The target is a cupin domain-containing protein from Polyangia: MTTDTKHLSAFTLARTYVHLSNLGGASAVDVDEHFWETLMQRDDLLEGRLLGLFHLEQDSDHCEMHPAGDEILILLSGAIDVVFHEADGDRVAQLRDFQTCIVPQGVWHRVRVQAPSQLIFITPGKGTETRPPSEDAA

Our starting binder is a nanobody, numbered sequentially along its chain: QLQLVESGGGLVQAGGSMRLSCAASGSIFQYVFGWHRQAPGKQRELVAAIYRETTAYDDSVKGRFTISRDNTKNTVYLQMNSLKVEDTAVYYCARFHFRFFFASYWGQGTQVTVSS

A model of the two together, with the target as the first chain:
Amino acid sequence: MTTDTKHLSAFTLARTYVHLSNLGGASAVDVDEHFWETLMQRDDLLEGRLLGLFHLEQDSDHCEMHPAGDEILILLSGAIDVVFHEADGDRVAQLRDFQTCIVPQGVWHRVRVQAPSQLIFITPGKGTETRPPSEDAA
Amino acid sequence: QLQLVESGGGLVQAGGSMRLSCAASGSIFQYVFGWHRQAPGKQRELVAAIYRETTAYDDSVKGRFTISRDNTKNTVYLQMNSLKVEDTAVYYCARFHFRFFFASYWGQGTQVTVSS
Repeated sequence: MTTDTKHLSAFTLARTYVHLSNLGGASAVDVDEHFWETLMQRDDLLEGRLLGLFHLEQDSDHCEMHPAGDEILILLSGAIDVVFHEADGDRVAQLRDFQTCIVPQGVWHRVRVQAPSQLIFITPGKGTETRPPSEDAA
Repeated sequence: QLQLVESGGGLVQAGGSMRLSCAASGSIFQYVFGWHRQAPGKQRELVAAIYRETTAYDDSVKGRFTISRDNTKNTVYLQMNSLKVEDTAVYYCARFHFRFFFASYWGQGTQVTVSS
């Protein structure tokens, strides 16, 4: 495995994720021409948390649930709603510039996009489940 | 619910070309897509992937295959040139989970047969 050369230098989240290990480590994970090797070695990325930047222009087409821990969503620009699906009804967190929410471990949620948005996620990937969205889901 | 439908496969002579299409029932913008193939008796393998403007290829297809997409038609393509008999396989389109590098949605596949 080649050592990540982005240590001690600046890099852009546009093509790079950061893997945050459970022991306090951080390493850059290229999502460009090394993309292939990244796809082949992915069980190690599911441990800990993955930090990245995602550009959103449309509502998510699925709900997600992260059983391994809490997720942090930080909106850098734009406007989104994070919809939490709970037993007694939906709850909504409306995020605007620099607003942040914590998605608790085990809570099903989805994102509605109100304006083109730049979102930072910090997500524990292990065991993540998806399902079709909302009450239209079978 | 997202559906992926592959088309464009068939029989082609070695050295020939073929273009596969993967029509999505929803937006393909901002998602990772891959073309995988599975030859008889072999494991399914990822041969090409596309994320935003970045593409990646397995070494066995570099220079011969090109993945691309058309966001207005919600379609991902695989252009296959200089086909070899060893490219014979069922080709599958897949959408990956946008944050974790595993395929979440699969098409039903299209057969590509390369004859010598």

Every structure and every effect on binding here is predicted by computer, not measured.

Round one is Val32→Trp in the binder's CDR1, where the valine rests against Phe35 on a target helix. Predicted affinity is diminished versus the starting design, which remains our reference, meaning the best design so far. The variant cannot be placed on the target with confidence. Probably an indole is too bulky for the space that valine fills.

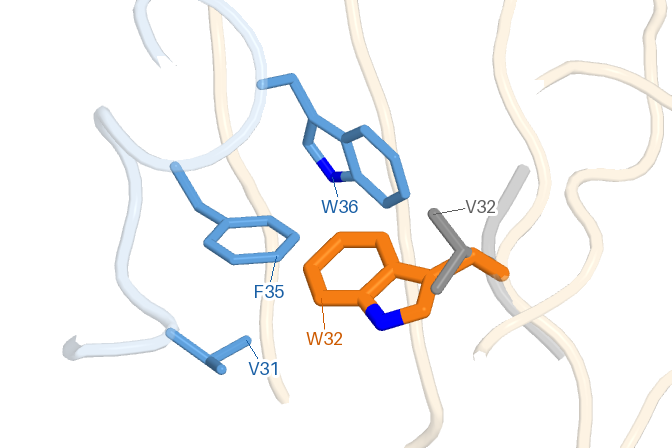
Val32→Trp, with the old side chain in gray, the new one in orange, and target residues Val31, Phe35 and Trp36 in blue. Only one of the repeated predictions is pictured each time, with dashes for its possible hydrogen bonds; some don't hold up in repeat predictions, and the text doesn't count them.

Round two takes us to CDR3 with Arg99→Asp. The arginine forms salt bridges with target Glu64 and Glu71, hydrogen-bonds to His66 and Thr123, and lies against Phe121. We note that the mutation weakens predicted affinity, and no reliable pose emerges. The likely reason is charge, since a carboxylate would be repelled by those glutamates.

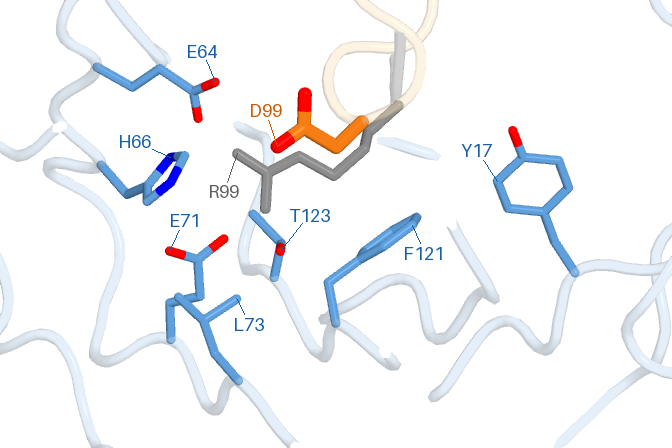
Arg99→Asp among target Glu64, His66, Glu71, Phe121 and Thr123.

Round three is Phe101→Val, also in CDR3. This ring sits in a largely hydrophobic patch made of target Tyr17, Val31, Phe35, Thr38, Leu39 and Leu45. The mutation weakens modelled binding and leaves the pose uncertain. Valine is hydrophobic too, but presumably too short to span that surface.

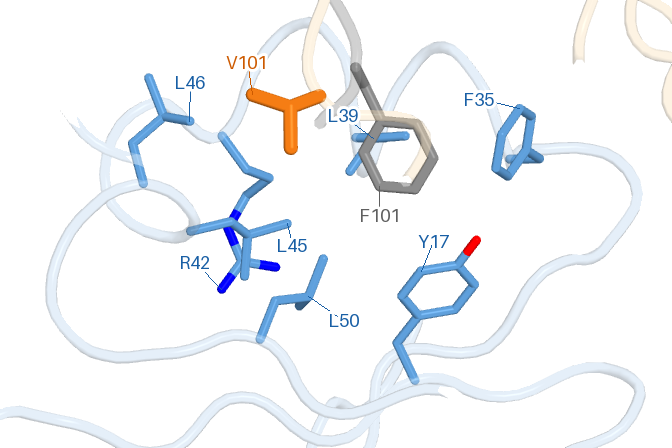
Phe101→Val with target Tyr17, Phe35, Leu39 and Leu45.

Round four combines Arg99→Lys, at the position facing the target's glutamates, with Phe101→Gly, at the hydrophobic patch. Computed affinity stands below the reference, without a dependable pose. Lysine keeps the charge while glycine removes a whole side chain, so we may suspect the glycine, but this round cannot separate them.

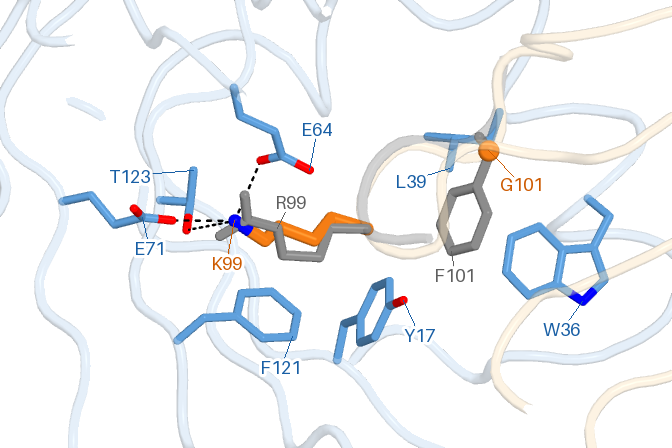
Arg99→Lys and Phe101→Gly with target Tyr17, Leu39, Glu64 and Glu71.

In round five, Arg95→Gly replaces the CDR3 arginine that pairs with target Asp61. Notice that predicted affinity weakens, and the binder's placement becomes unclear. Losing the salt bridge is a plausible cause, and glycine may also loosen the base of the loop.

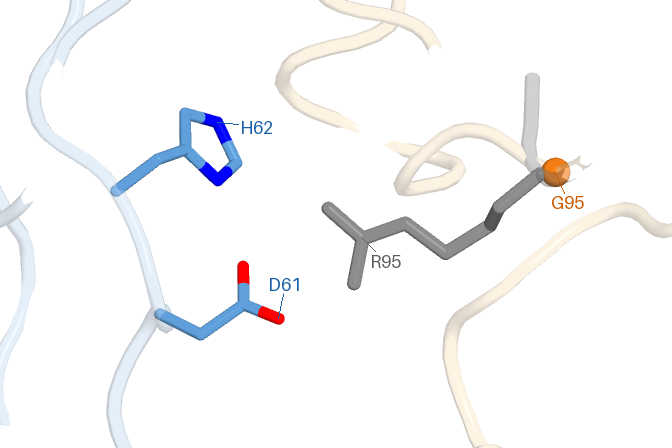
Arg95→Gly, with the variant laid onto the earlier pose, beside target Asp61 and His62.

Round six is Tyr31→Asp in CDR1, where the tyrosine only grazes target Ser60 and Asp61. The mutation weakens binding in the model, which offers no trustworthy pose. Even a light contact can constrain the chemistry: we have removed a ring and put an acid near an acid, and either could be costly.

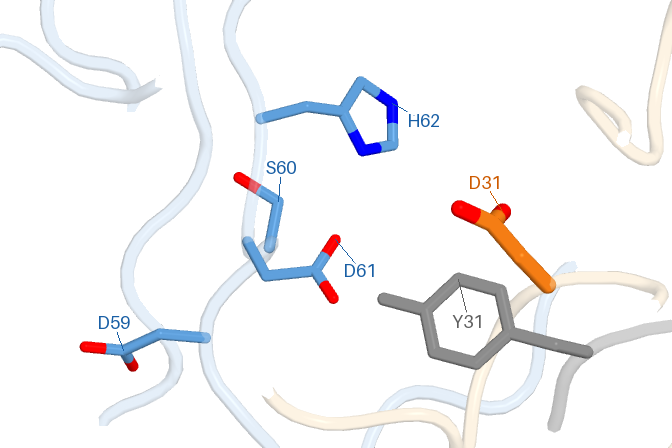
Tyr31→Asp near target Asp59, Ser60, Asp61 and His62.

Round seven tries Tyr31→Phe on that same lightly touching tyrosine. Predicted affinity is retained at about the reference level. The ring now meets target Phe54, which suggests that the hydroxyl is dispensable when the aromatic group stays. We do not keep the mutation, so the starting design is still the reference.

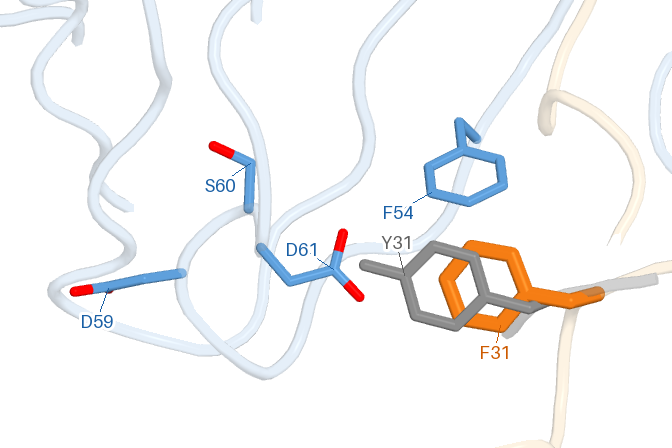
Tyr31→Phe with target Phe54, Asp59, Ser60 and Asp61.

Round eight is Phe98→Pro in CDR3. The phenylalanine contacts target Phe54, His62 and Glu64, and its backbone hydrogen-bonds to Tyr17. Here we note improved predicted affinity, and this becomes the reference. Proline keeps only the Phe54 contact, but its neighbours adjust: binder Arg99 reaches target Phe54, binder Phe100 trades target Gly125 for Phe121, and binder Phe101 trades target Leu39 for Leu50. Perhaps a smaller residue lets the loop seat more comfortably.

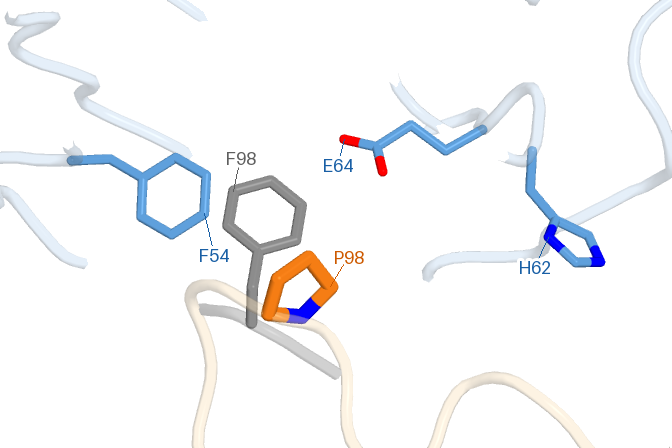
Phe98→Pro beside target Phe54, His62 and Glu64.

Round nine moves to CDR2 with Tyr51→Lys. In the current reference, the tyrosine leans on target Trp36. The mutation strengthens predicted binding, and we carry it forward. The pose shifts, and the lysine lies along target Val31 and Phe35, hydrogen-bonding to the Val31 backbone. Binder Leu46 and Ala49 gain contact with target Trp36 as binder Val32 loses it, and Arg99 lets go of target Tyr17 and Phe54. Lysine seems to suit this spot because its carbon chain can pack while its amine reaches a carbonyl.

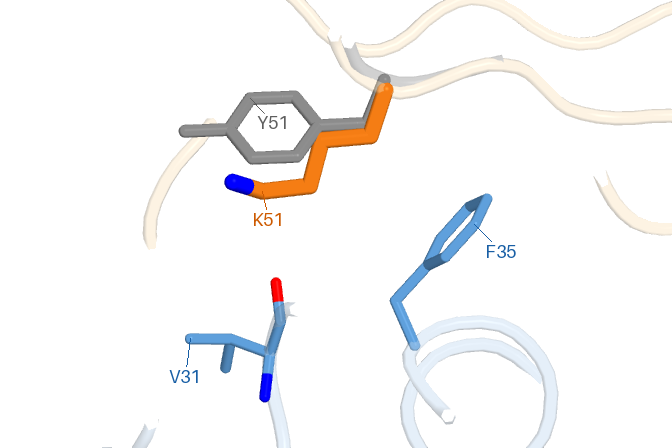
Tyr51→Lys, with the old binder laid onto the new pose, beside target Val31 and Phe35.

Round ten is Phe100→Ser, at a CDR3 ring that covers target Leu46, Leu50, Thr123 and Gly125. Computed affinity stands about where it was, and the reference keeps its phenylalanine. Serine merely brushes target Arg42, Leu46 and Gly125. Elsewhere, binder Gln30 picks up target Phe54 and His55, while some packing against target Phe35, Trp36 and Met40 disappears. The Gln30 contacts may compensate, or the ring may contribute less than its packing suggests.

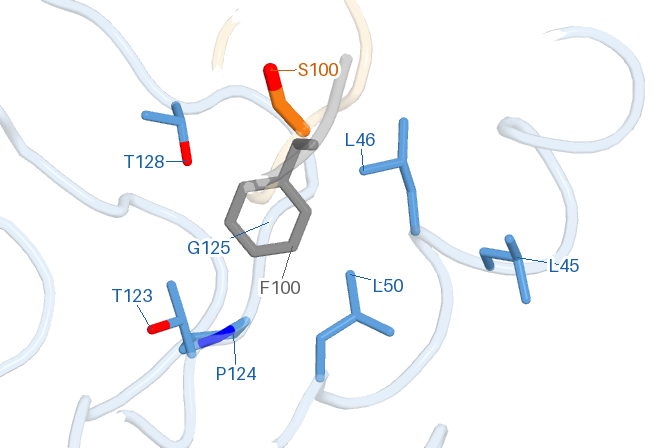
Phe100→Ser with target Leu46, Leu50, Thr123 and Gly125.

Round eleven pairs Thr54→Lys in CDR2 with Arg99→Lys in CDR3. The threonine touches target Phe35, while the arginine bridges target Glu64 and Glu71, contacts Phe121 and hydrogen-bonds to Thr123. Note that the pair improves predicted affinity, so both mutations enter the reference. Lys54 keeps the Phe35 contact, adds target Asp32 and forms a salt bridge with Glu33. Lys99 holds on to the glutamates and fits against target Phe54, Phe121 and Thr123, while binder Lys51 loses its packing with Val31. The added charge pairing is an appealing explanation, but neither mutation is tested alone.

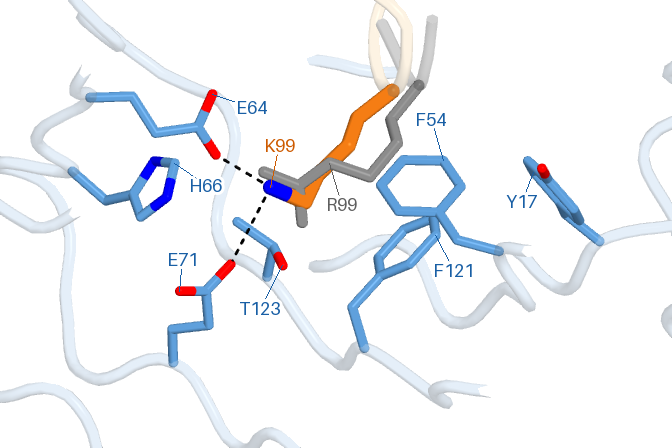
Arg99→Lys among target Phe54, Glu64, Glu71, Phe121 and Thr123.

Round twelve is Phe102→Asn, where the CDR3 ring rests on target Thr128. The mutation weakens modelled binding, and we leave it behind. Asparagine contacts target Arg42 instead, and binder Phe101 loses its packing and backbone hydrogen bond with that arginine, though it gains Tyr17. Binder Phe100 also comes away from target Leu45. So the ring at 102 may help hold its neighbours in position.

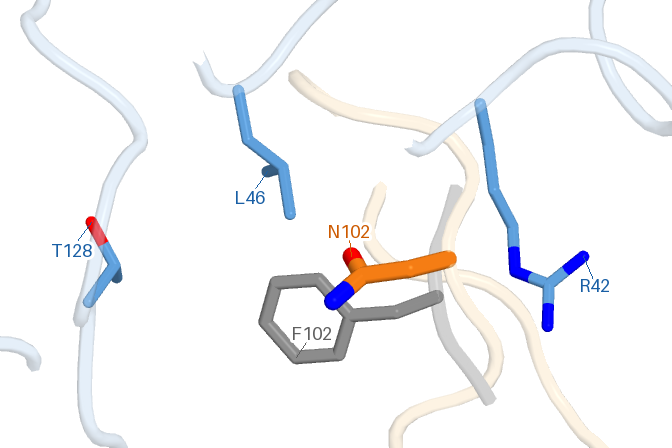
Phe102→Asn with target Arg42, Leu46 and Thr128.

Round thirteen is Lys51→Tyr, replacing the lysine that hydrogen-bonds to the backbone of target Val31 and touches Phe35. Predicted affinity is greatly diminished versus the reference. Tyrosine still meets Phe35, but the hydrogen bond is gone, and CDR3 loses contacts with target Arg42 and Leu45. This agrees with round nine and suggests that the lysine's polar anchor helps position the whole binder.

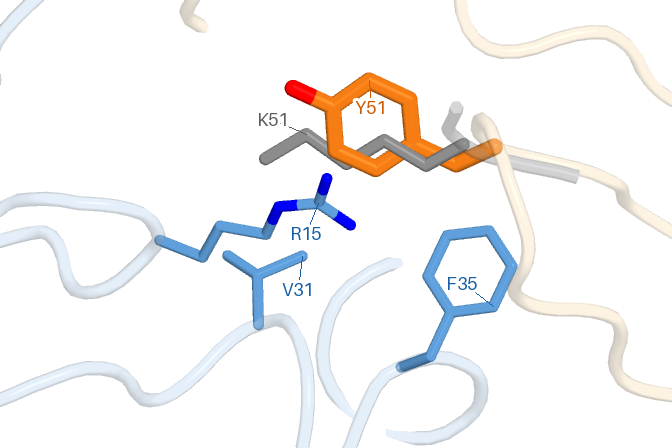
Lys51→Tyr near target Arg15, Val31 and Phe35.

Round fourteen combines Gln30→Asn in CDR1 with His97→Lys in CDR3. The glutamine scarcely reaches target Gln58, while the histidine hydrogen-bonds to target Glu64. We note much weaker predicted affinity, with no convincing pose. You might expect a glutamate to welcome lysine, but binder Lys99 already pairs with it, and another long cation could crowd the site. That remains a guess, because the mutations come together.

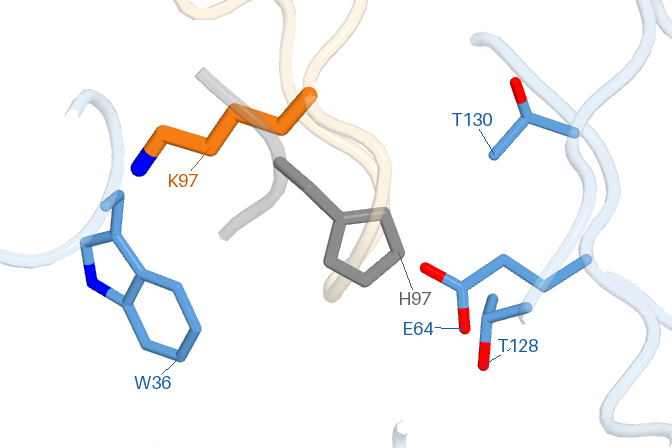
His97→Lys with target Trp36, Glu64, Thr128 and Thr130.

Round fifteen is Pro98→Leu, at the proline lying against target Phe54. The mutation leaves predicted binding essentially unchanged, so proline stays. Leucine makes the same contact, and binder Val32 now reaches target Leu39. The gain in round eight therefore probably owes more to replacing the bulky aromatic ring than to proline's rigidity.

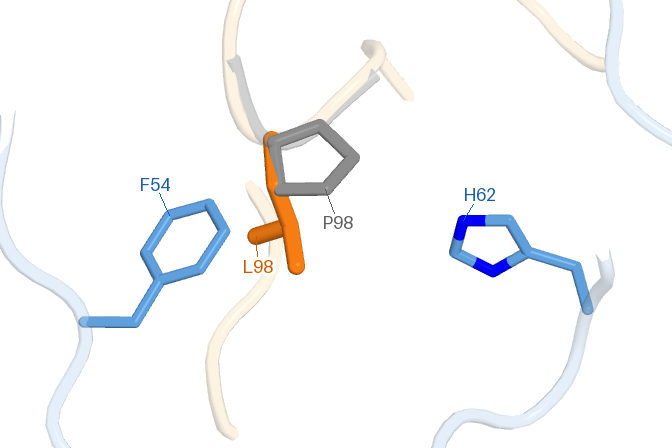
Pro98→Leu beside target Phe54 and His62.

Round sixteen tries Phe101→Val on the current reference, where the ring contacts target Val31, Thr38, Leu39, Arg42 and Leu45, and the backbone hydrogen-bonds to Arg42. Computed affinity stands far below the reference. Valine keeps only the backbone bond, and binder Tyr31 loses its hydrogen bond to target Asp61. New contacts from binder Arg95 and Tyr105 to target His62 apparently cannot compensate. As in round three, this patch seems to need the full ring.

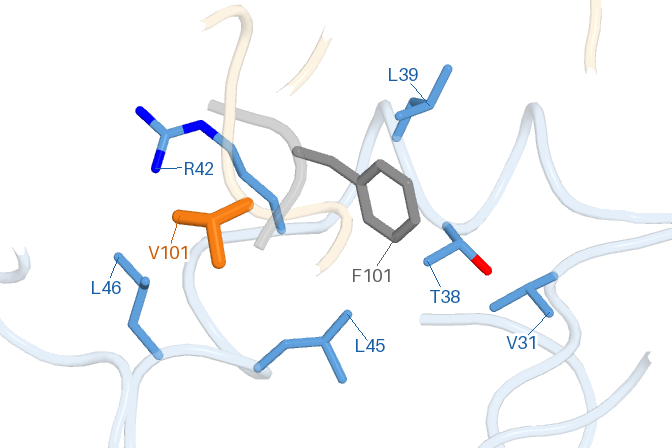
Phe101→Val with target Val31, Thr38, Leu39, Arg42 and Leu45.

Round seventeen joins Gln30→Asn, at the faint contact with target Gln58, to Lys51→Tyr, at the contact with target Val31 and Phe35. Notice that predicted affinity weakens sharply, and the pose is unresolved. The tyrosine alone caused a large drop in round thirteen, so it could account for this one. The asparagine's own effect remains unknown.

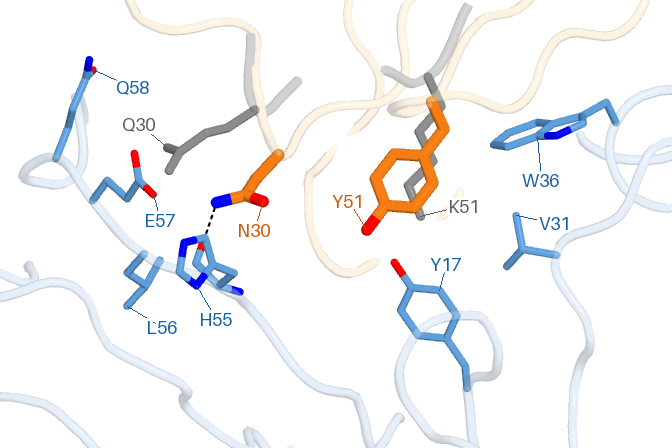
Lys51→Tyr and Gln30→Asn with target Val31, Trp36, His55 and Gln58.

Round eighteen is Arg95→Tyr, at the salt bridge to target Asp61. The mutation greatly weakens modelled binding and is not kept. Tyrosine finds no stable partner on the target. Binder Gln1 loses target Pro132 and binder Phe101 loses target Leu45, although Phe102 gains target Leu46. With both glycine and tyrosine scoring worse here, the positive charge likely matters more than bulk.

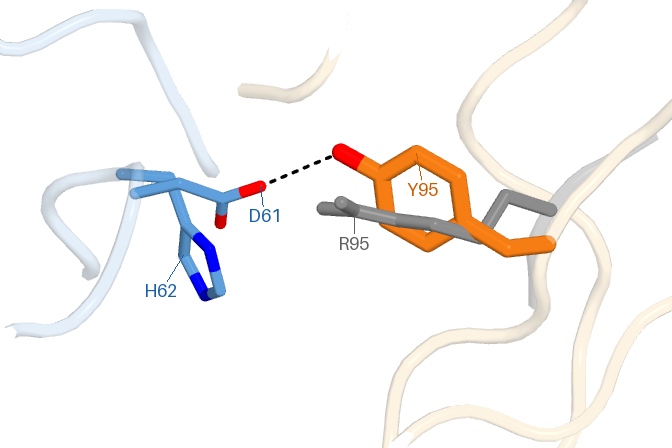
Arg95→Tyr beside target Asp61 and His62.

The best design overall is the reference from round eleven, carrying Tyr51→Lys, Thr54→Lys, Phe98→Pro and Arg99→Lys. It is predicted to bind far better than the start, and its interface is modelled with confidence.

Here is its sequence: QLQLVESGGGLVQAGGSMRLSCAASGSIFQYVFGWHRQAPGKQRELVAAIKREKTAYDDSVKGRFTISRDNTKNTVYLQMNSLKVEDTAVYYCARFHPKFFFASYWGQGTQVTVSS

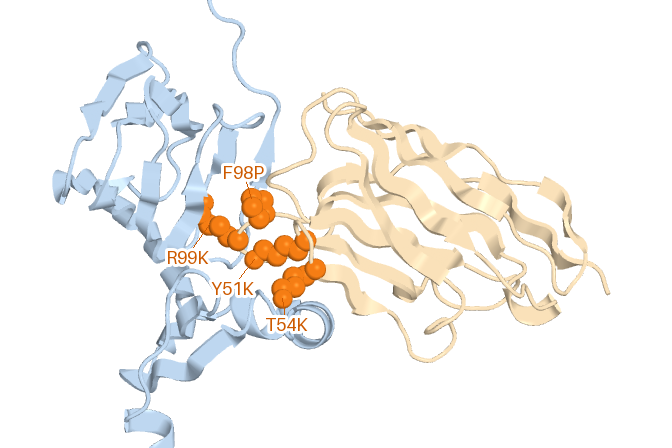
The whole final complex, with the target in pale blue, the binder in pale orange, and the side chains that differ from the start as orange spheres.

So what does this target want from a binder? The predictions favor positive charges placed against its acidic residues: arginine at binder position 95 for target Asp61, and lysine or arginine at 99 for target Glu64 and Glu71. In CDR2 they favor lysine at 51, reaching the backbone of target Val31. Lysine at 54, facing target Glu33, fits the same picture, though its support comes only from a paired mutation.

They also favor a large aromatic ring at binder position 101, against the patch around target Leu39 and Leu45, with Phe102 beside it. Binder Leu46, Ala49 and Ala56 add nonpolar packing around target Phe35 and Trp36. Position 98 suits a nonaromatic hydrophobe such as proline or leucine, 31 accepts tyrosine or phenylalanine, and 100 tolerates serine.

The predictions argue against acids at binder positions 31 and 99, tryptophan at 32, tyrosine at 51, removing the charge at 95, and shrinking the rings at 101 or 102. More tentatively, they favor leaving binder His97 on target Glu64, since extra positive charge does not appear to help everywhere.